# Minibinder interface with 2-hydroxymuconic semialdehyde hydrolase

Target, 2-hydroxymuconic semialdehyde hydrolase from Pseudomonadota: MPLFEDLEFSIDGHRVAYIEGGKGYPLLMIHGSGPGASTLGNWSRVLGPLSERYHVHAMDLIGFGKSDRKKSEPFFDLDLWIRQCKAMLAKIPGEKVGIIAHSISASLALQVAASESRVGQVLTTGAMGAKFTVNEGTVACWTFPETRADLKKAIGFLINDKSLIDDAYLDARVKVLHEDPTYKDYFSRMFAGDRQRYADQAIIDPSVLARIKCPVTMLHGRVDEPFPPATTLKLADHIPQADVVLLANCSHSVALERTDALLSAAHTLFPQPQ

Starting minibinder, 69 residues: MADRPDPADLPGLEVRLADDVVLVANGDDPDYVTVQRTDGRRALTLPRIPDDPDAAWALVARAEDRLRR

Folding the sequences together gives this model.
Amino acid sequence: MPLFEDLEFSIDGHRVAYIEGGKGYPLLMIHGSGPGASTLGNWSRVLGPLSERYHVHAMDLIGFGKSDRKKSEPFFDLDLWIRQCKAMLAKIPGEKVGIIAHSISASLALQVAASESRVGQVLTTGAMGAKFTVNEGTVACWTFPETRADLKKAIGFLINDKSLIDDAYLDARVKVLHEDPTYKDYFSRMFAGDRQRYADQAIIDPSVLARIKCPVTMLHGRVDEPFPPATTLKLADHIPQADVVLLANCSHSVALERTDALLSAAHTLFPQPQ
Amino acid sequence: MADRPDPADLPGLEVRLADDVVLVANGDDPDYVTVQRTDGRRALTLPRIPDDPDAAWALVARAEDRLRR
């Protein structure tokens, strides 16, 4: 069983935390943007299995997990996150690097793939990057949950199988959200005001998508209400080598609800060790 | 070494393994723990703790040994 090294680097005066483990074809994994989002929170079910075949690198975006927070607004900063992705790619060895990216980070990964020849493949889950109308679920995902009941409701939009939302899961999420009492203010300011503007900022120009030369596999939960599956379909219409899989009985949290589908897609998309 | 905690209890514990090494639970998943130096210089994340106690503590021992190199 591989061990993961806890590592860091700096970009624009911000410390970025990441973990590295396994051997083989190099992967970069990038989590989503909900309250308390992190590498472990997003990828916990897949990090072990992937590290048995691949050289995994999984980073916390600036403003999340163990990475630094910005000192001044805007805290939602796609240009900085794209530079962070490129800086992480520069640290990863090998001729090509595969990317696995969730939600808003799918927009980051696709933009990087359009400009960086070292991106060998992209695997997305619950992608953002095309126009959609924010809804109650989207707002809940980008609102700090004040109570355990609010948290349970918000998670209920992200996970279709409610049996996965037990007391142990909720207790762990409550602990993450409250271990630093200053995080609520930071996260609330990151997504202040009309959430539609953050969804719209993630939109990728079709001419940029058309420049993506590498294979892309896009996974999306069929019942993802907060981030509708139509968004992935719209993106794929402009990406020459995109395959799409709409997953039954799955909402936004693909890595959690359909771990099997993510691992299978990764094993098909990324080179295997000989 | 005295009685070892049940591996199922590790996510809720802080366990001093040596004067300079501690095991700490990670909050996001009960199967994850971090084994780290007390001086903060290095840490290893264990992605899944085996159910078998001997395998679990062998994995923790490997992590402790790697941190001391």
């Amino acid at each position: 069983m591989p061990l993961f090294e806890d590592l860091e680097f700096s970009i624009d005066g911000h410390r970025v935390a990441y973990i590295e483990g396994g051997k083989g074809y190099p992967l970069l994994m990038i989590h989503g943007s909900g309250p308390g989002a992190s590498t472990l929170g997003n990828w916990s079910r897949v990090l072990g299995p992937l590290s048995e075949r691949y050289h995994v690198h999984a980073m916390d975006l600036i403003g999340f997990g163990k990475s630094d927070r910005k000192k001044s607004e805007p805290f939602f900063d796609l240009d900085l996150w794209i530079r962070q992705c490129k800086a992480m790619l520069a640290k990863i060895p090998g001729e090509k690097v595969g990317i696995i990216a969730h939600s808003i980070s799918a927009s980051l990964a696709l933009q990087v793939a359009a400009s960086e020849s070292r991106v060998g493949q992209v695997l997305t889950t619950g992608a953002m990057g095309a126009k959609f109308t924010v809804n109650e679920g989207t707002v809940a995902c980008w609102t700090f949950p004040e109570t355990r009941a609010d948290l349970k409701k918000a998670i209920g939009f992200l996970i279709n199988d409610k049996s996965l939302i037990d007391d142990a899961y909720l207790d762990a999420r409550v602990k993450v959200l409250h271990e630093d009492p200053t995080y609520k203010d930071y996260f609330s300011r990151m997504f202040a005001g009309d959430r539609q503007r953050y969804a719209d900022q993630a939109i990728i120009d079709p001419s940029v998508l058309a420049r993506i030369k590498c294979p892309v596999t896009m996974l999306h939960g069929r019942v993802d209400e907060p981030f509708p599956p139509a968004t992935t379909l719209k993106l794929a219409d402009h990406i020459p080598q995109a395959d799409v899989v709409l997953l039954a009985n799955c909402s936004h949290s693909v890595a959690l609800e359909r771990t099997d589908a993510l691992l299978s897609a990764a094993h098909t998309l990324f080179p295997q060790p000989q | 070494m005295a009685d070892r905690p049940d591996p199922a209890d590790l996510p809720g514990l802080e366990v001093r393994l040596a004067d300079d090494v501690v095991l700490v639970a990670n909050g996001d998943d009960p199967d994850y723990v971090t084994v780290q130096r007390t001086d903060g210089r290095r840490a290893l994340t264990l992605p899944r703790i085996p159910d078998d106690p001997d395998a679990a503590w062998a994995l923790v021992a490997r992590a402790e040994d790697r941190l001391r190199r």

The site takes in the target's N-terminal segment from Met1 to Asp6, a surface running from Ser38 to Ser44, and nearby residues such as Lys66 and Arg173. In the starting design, the binder's fourth strand pairs with the target's Phe4 and Asp6, while a binder loop (Asn26 to Asp29) and Tyr32 cover the target's Leu40 and its neighbors. The binder's helix lies beside the target's Leu3 and Glu5.

Every structure and binding outcome here is a computational prediction, not a measurement. Each variant is compared with the parent, meaning the best design so far, and mutations always refer to the binder.

## The loop and the paired strand

With D28S+P47R+R66F, the binder's predicted hold on the target loosens sharply, and the variant has no reliable pose. In the parent, Asp28 hydrogen bonds to the target's Ser38, touches Leu40 and Gly41, and forms a salt bridge with Arg173. The binder's Pro47 rests on the target's Met1, Pro2 and Phe4, and its Arg66 pairs with the target's Glu5. The mutations remove both salt bridges and put a long, charged side chain on a nonpolar patch, but their separate effects are unknown.

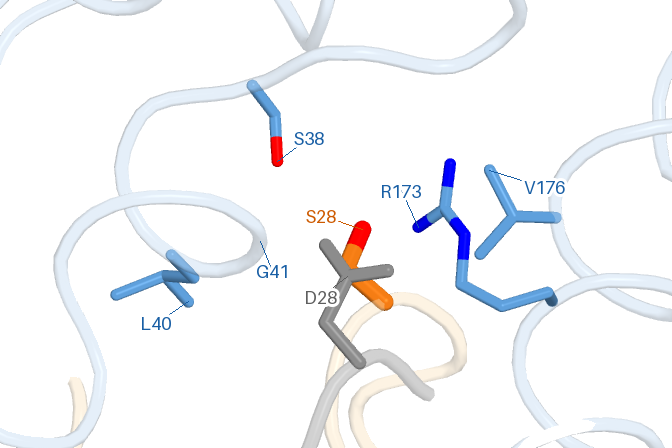
D28S near the target's Ser38, Leu40 and Arg173, with the old side chain in gray, the new one in orange and target residues in blue. In every panel, a dashed line is a polar contact in that particular model; the text counts only contacts that most of the models share.

The binder with G27A+L44F+P50L is predicted to be a much stronger hit than the parent. On the paired strand, Leu44 lies against the target's Glu5, whereas the broader Phe44 ring also reaches Phe4. In the loop, Ala27 only grazes the target, much as glycine does, and position 50 makes no lasting contact with either side chain. The binder's Asp28 trades its hydrogen bond to the target's Ser38 for packing and gains a salt bridge with Lys66, close to the like-charged Asp60.

The added aromatic contact may help, though no single mutation can take the credit. This variant becomes the parent.

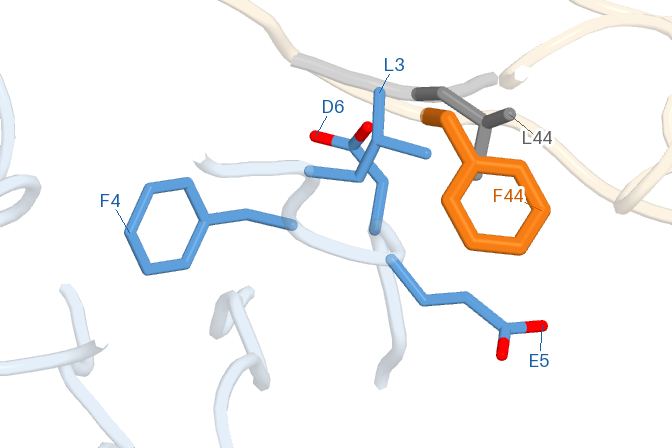
L44F beside the target's Leu3, Phe4, Glu5 and Asp6.

The D28E mutant looks like a wash in the prediction. The longer acid hydrogen bonds to the target's Ser38 and lies against Lys66, but gives up the salt bridge and the contact with Leu40. It stays close to the target's Asp60, and the binder's Asn26 also slips off Leu40. These gains and losses may cancel, and the parent keeps Asp28.

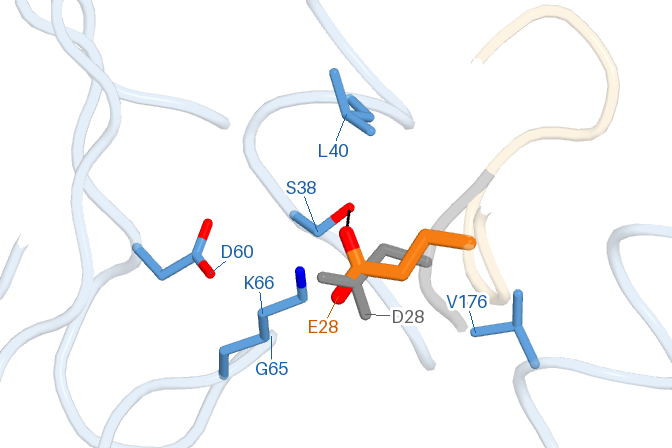
D28E among the target's Ser38, Leu40, Asp60 and Lys66.

The binder bearing R42K+A43G+F44Q is expected to stick far less well than the parent. Lys42 does not maintain the salt bridge that arginine makes with the target's Glu5. Gly43 keeps the backbone hydrogen bond to the target's Asp6 but loses alanine's packing, and Gln44 touches Glu5 without reaching Phe4. The binder's Thr45 also loses a backbone hydrogen bond to Asp6, and its Asp28 leaves Leu40.

Glycine tends to destabilize strands, so a looser strand with poorer side-chain contacts is a plausible cause. None of these mutations is kept.

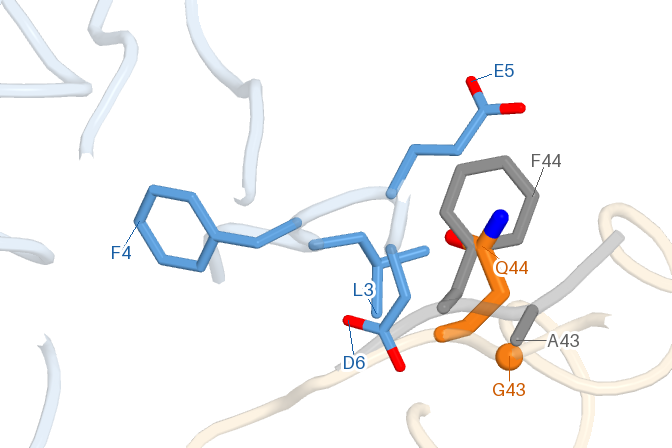
F44Q and A43G opposite the target's Leu3 to Asp6.

With P11N+D29E+F44L, the modelled hold on the target is essentially unchanged. Asn11 loses proline's faint contact with the target's Lys175, while Glu29 stays on Leu40 and reaches far enough to form a salt bridge with Arg173. Leu44 keeps the target's Glu5 but lets go of Phe4. Contacts shift elsewhere too, with the binder's Asn26 and Asp28 leaving Leu40 and Thr45 meeting it.

Either the new salt bridge offsets the lost ring, or Phe44 matters less than its contacts suggest. The parent stays as it is.

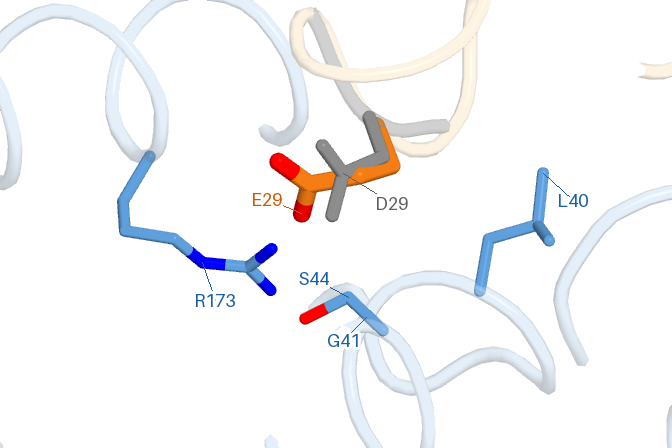
D29E near the target's Leu40, Gly41, Ser44 and Arg173.

## The helix and the periphery

The binder with A63V is a weaker predicted hit than the parent. Ala63, in the helix, only brushes the target's Leu3, whereas valine packs against it, as does the binder's Arg66 in this variant. These added contacts do not explain the decline. Valine's branched side chain is less suited to a helix than alanine, which may outweigh them, and Ala63 stays.

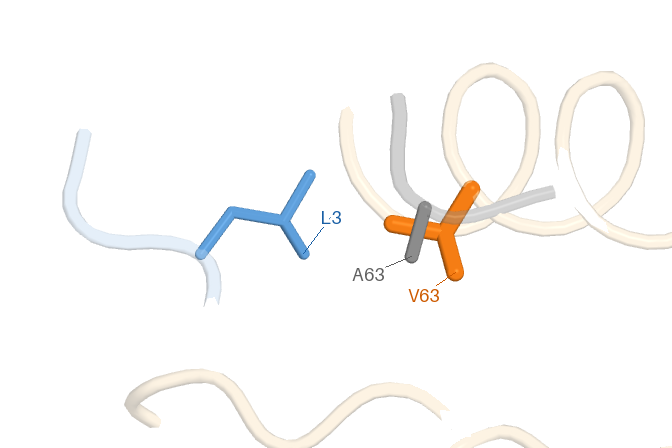
A63V next to the target's Leu3.

As modelled, the P11V mutant is neither a step forward nor a step back. Pro11 sits in a loop at the fringe of the target's Lys175, and valine makes no persistent contact. Asparagine makes none either, so this position appears to contribute little to the interface. Proline is retained.

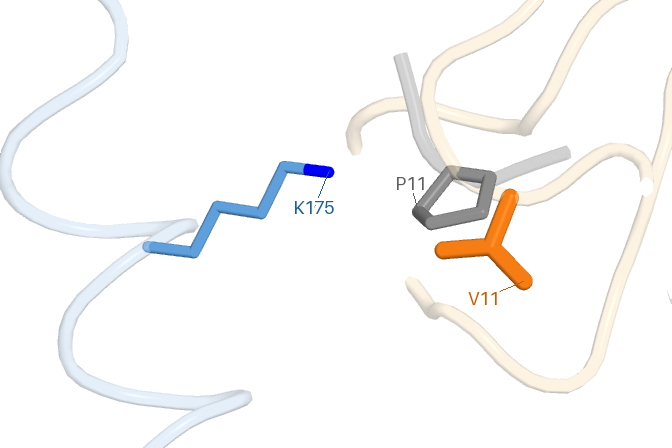
P11V with the target's Lys175.

The binder bearing R66L is predicted to stick about as well as the parent. In this parent, the binder's Arg66 no longer has its starting salt bridge to Glu5 and only skims the target's Leu3, so there is little to lose. Leucine does pack on Leu3, a reasonable nonpolar match, but brings no clear benefit and is not carried forward.

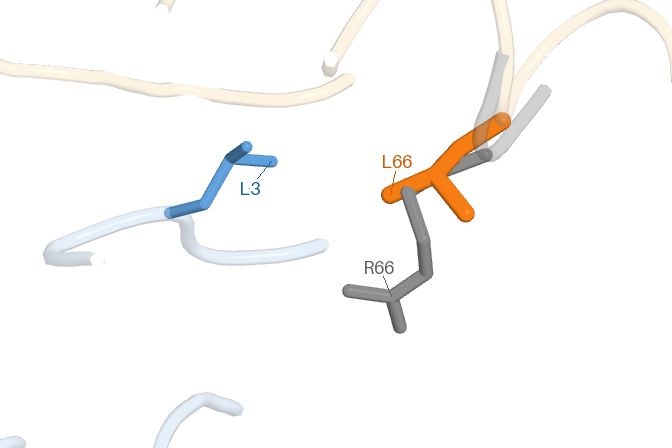
R66L alongside the target's Leu3.

## Between Asp6 and Leu40

With T34H, the computed hold on the target loosens. Thr34, on the binder's third strand, makes only marginal contact with the target's Asp6, while histidine hydrogen bonds to both Asp6 and Lys66. At the same time, the binder's Thr45 loses its backbone hydrogen bond to Asp6, and Thr45 replaces Asn26 against Leu40. The larger ring may disturb the strand pairing by more than its own bonds repay. Thr34 stays.

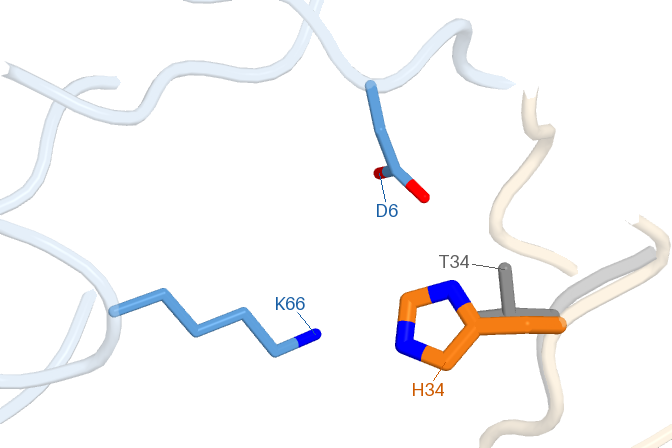
T34H with the target's Asp6 and Lys66.

The binder with D28V+Y32V+L59F is predicted to be a far weaker hit, and no dependable pose emerges. Valine at 28 cannot form the parent's salt bridge with the target's Lys66. Tyr32 covers the target's Leu40 and Ser44 and hydrogen bonds to the Ser44 backbone, roles for which valine lacks both the reach and the hydroxyl. Phenylalanine at 59 adds bulk where leucine fits against the target's Met1 and Leu3. Any of these could be responsible, and all are discarded.

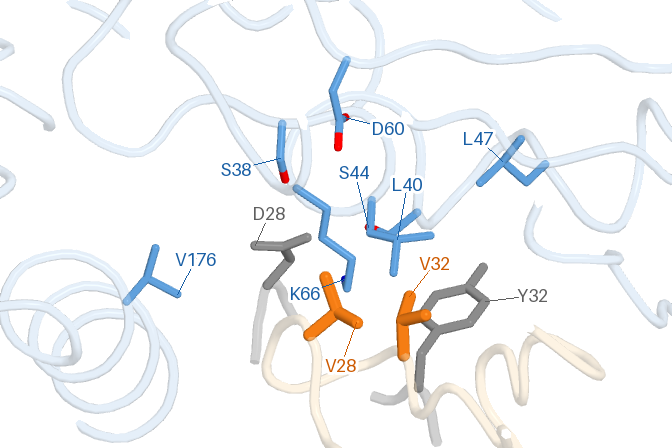
D28V and Y32V laid onto the parent's pose, near the target's Ser38, Leu40, Ser44 and Lys66.

The F44Y mutant looks about level with the parent in the prediction. Tyrosine preserves the ring's packing on the target's Phe4 and Glu5 and adds a hydrogen bond to Glu5. The binder's Thr45 and Arg66 also gain contacts with Leu40 and Leu3, respectively. The new hydrogen bond may be worth little because water can satisfy the same groups, and the parent keeps Phe44.

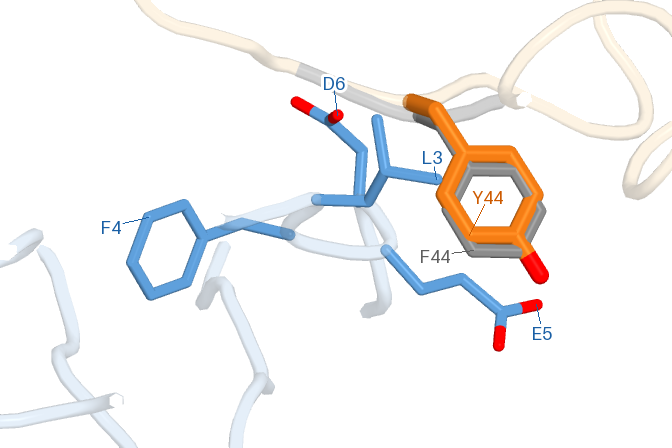
F44Y against the target's Phe4 and Glu5, with Leu3 and Asp6 nearby.

The binder bearing N26S is expected to stick roughly as well as the parent. Asn26 packs on the target's Leu40, while the shorter serine scarcely reaches Leu40 or Lys66. The binder's Thr45 picks up a contact with Leu40, which may compensate. Asn26 seems dispensable but remains in the parent.

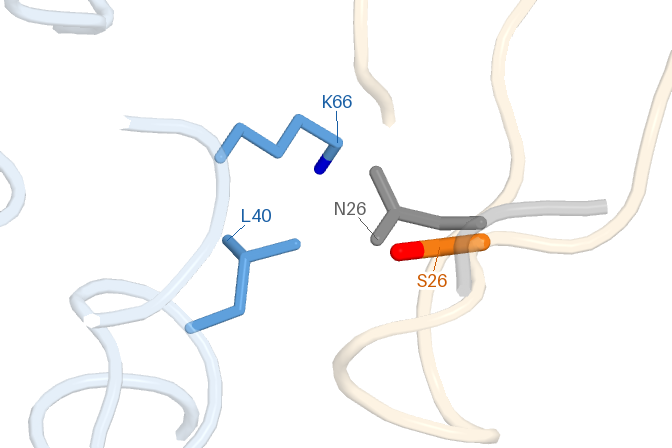
N26S near the target's Leu40 and Lys66.

## Around the target's N terminus

With A56F, the predicted hold on the target tightens greatly. Neither alanine nor phenylalanine at this helix position makes sustained contact with the target. The changes appear elsewhere, as the binder's Leu59 gains the target's Pro2 and Thr45 settles on Leu40.

The Thr45 contact also turns up in variants that bring no gain, so it is unlikely to be the whole explanation. The ring may improve packing within the binder and position the helix better, but that is an inference. This variant becomes the parent.

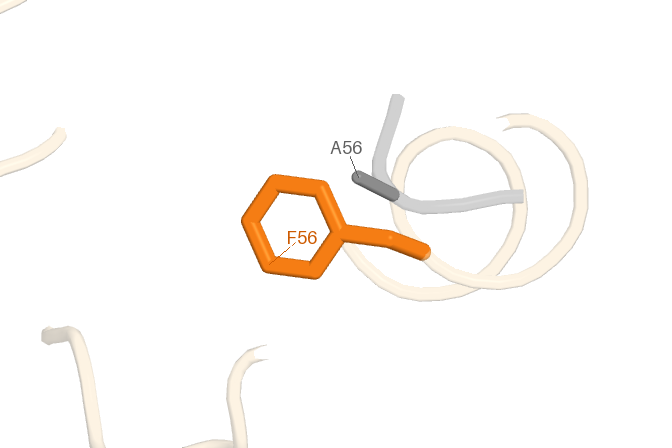
A56F, with no target residue close enough to be drawn.

The binder with P47Y comes out as a weaker predicted hit than the parent. Pro47 rests on the target's Pro2, while tyrosine finds no stable contact. The binder's Phe44 loses the target's Phe4 and Leu59 loses Pro2, although Ile49 and Ala63 gain contacts with Met1 and Leu3. Proline's compact ring and constrained backbone probably help seat the target's N terminus, and Pro47 stays.

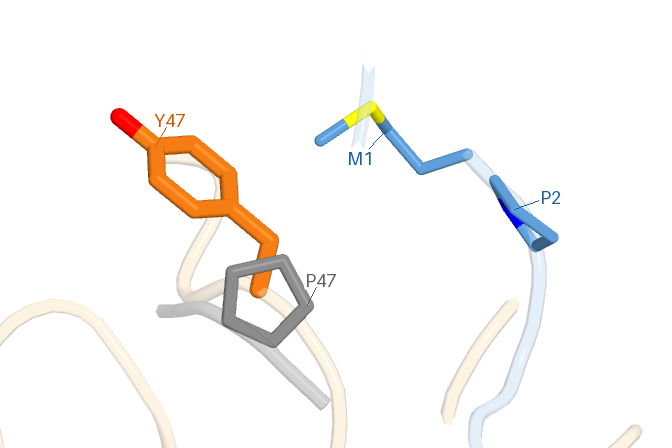
P47Y beside the target's Met1 and Pro2.

## The assembled interface

The best design overall carries G27A+L44F+P50L+A56F. It is predicted to bind far better than the starting design, with a confidently modelled interface.

Final sequence: MADRPDPADLPGLEVRLADDVVLVANADDPDYVTVQRTDGRRAFTLPRILDDPDAFWALVARAEDRLRR

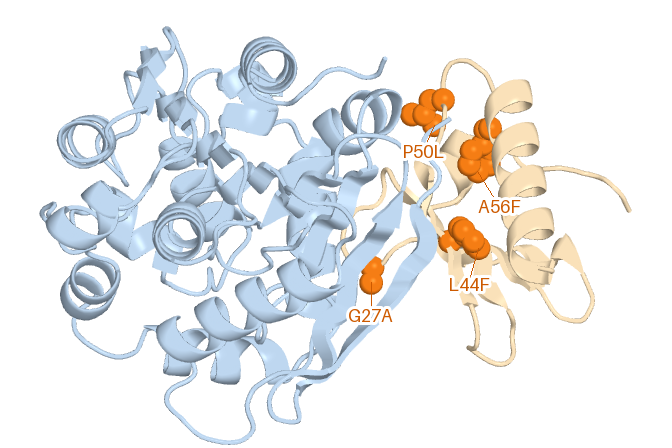
The final complex, with the target in pale blue, the binder in pale orange and the side chains that differ from the start as orange spheres.

## What the target wants

The predictions favor a well-formed binder strand paired with the target's Phe4 and Asp6 through the backbone of Ala43 and Thr45. Along that strand, Arg42 meets the target's Glu5, and Thr45 offers a hydroxyl to Asp6 and packing to Leu40. Position 44 accepts phenylalanine or tyrosine, and leucine is tolerated alongside other mutations.

The target's Met1, Pro2 and Leu3 suit the nonpolar side chains of the binder's Leu46, Pro47 and Leu59. The models also favor Phe56 in the helix, although it has no steady contact of its own.

Over the target's Leu40 and Ser44, the favored designs keep Tyr32 and an acid at 28 near the target's Lys66, though neither is removed on its own in any variant. Binder positions 11, 26 and 66 tolerate the single substitutions tried.

The predictions argue against valine at 63, histidine at 34, tyrosine at 47 and stripping the paired strand of several side-chain contacts at once. An added hydrogen bond or nonpolar contact is not enough by itself, and it appears to count for less than keeping the strand pairing and N-terminal packing intact.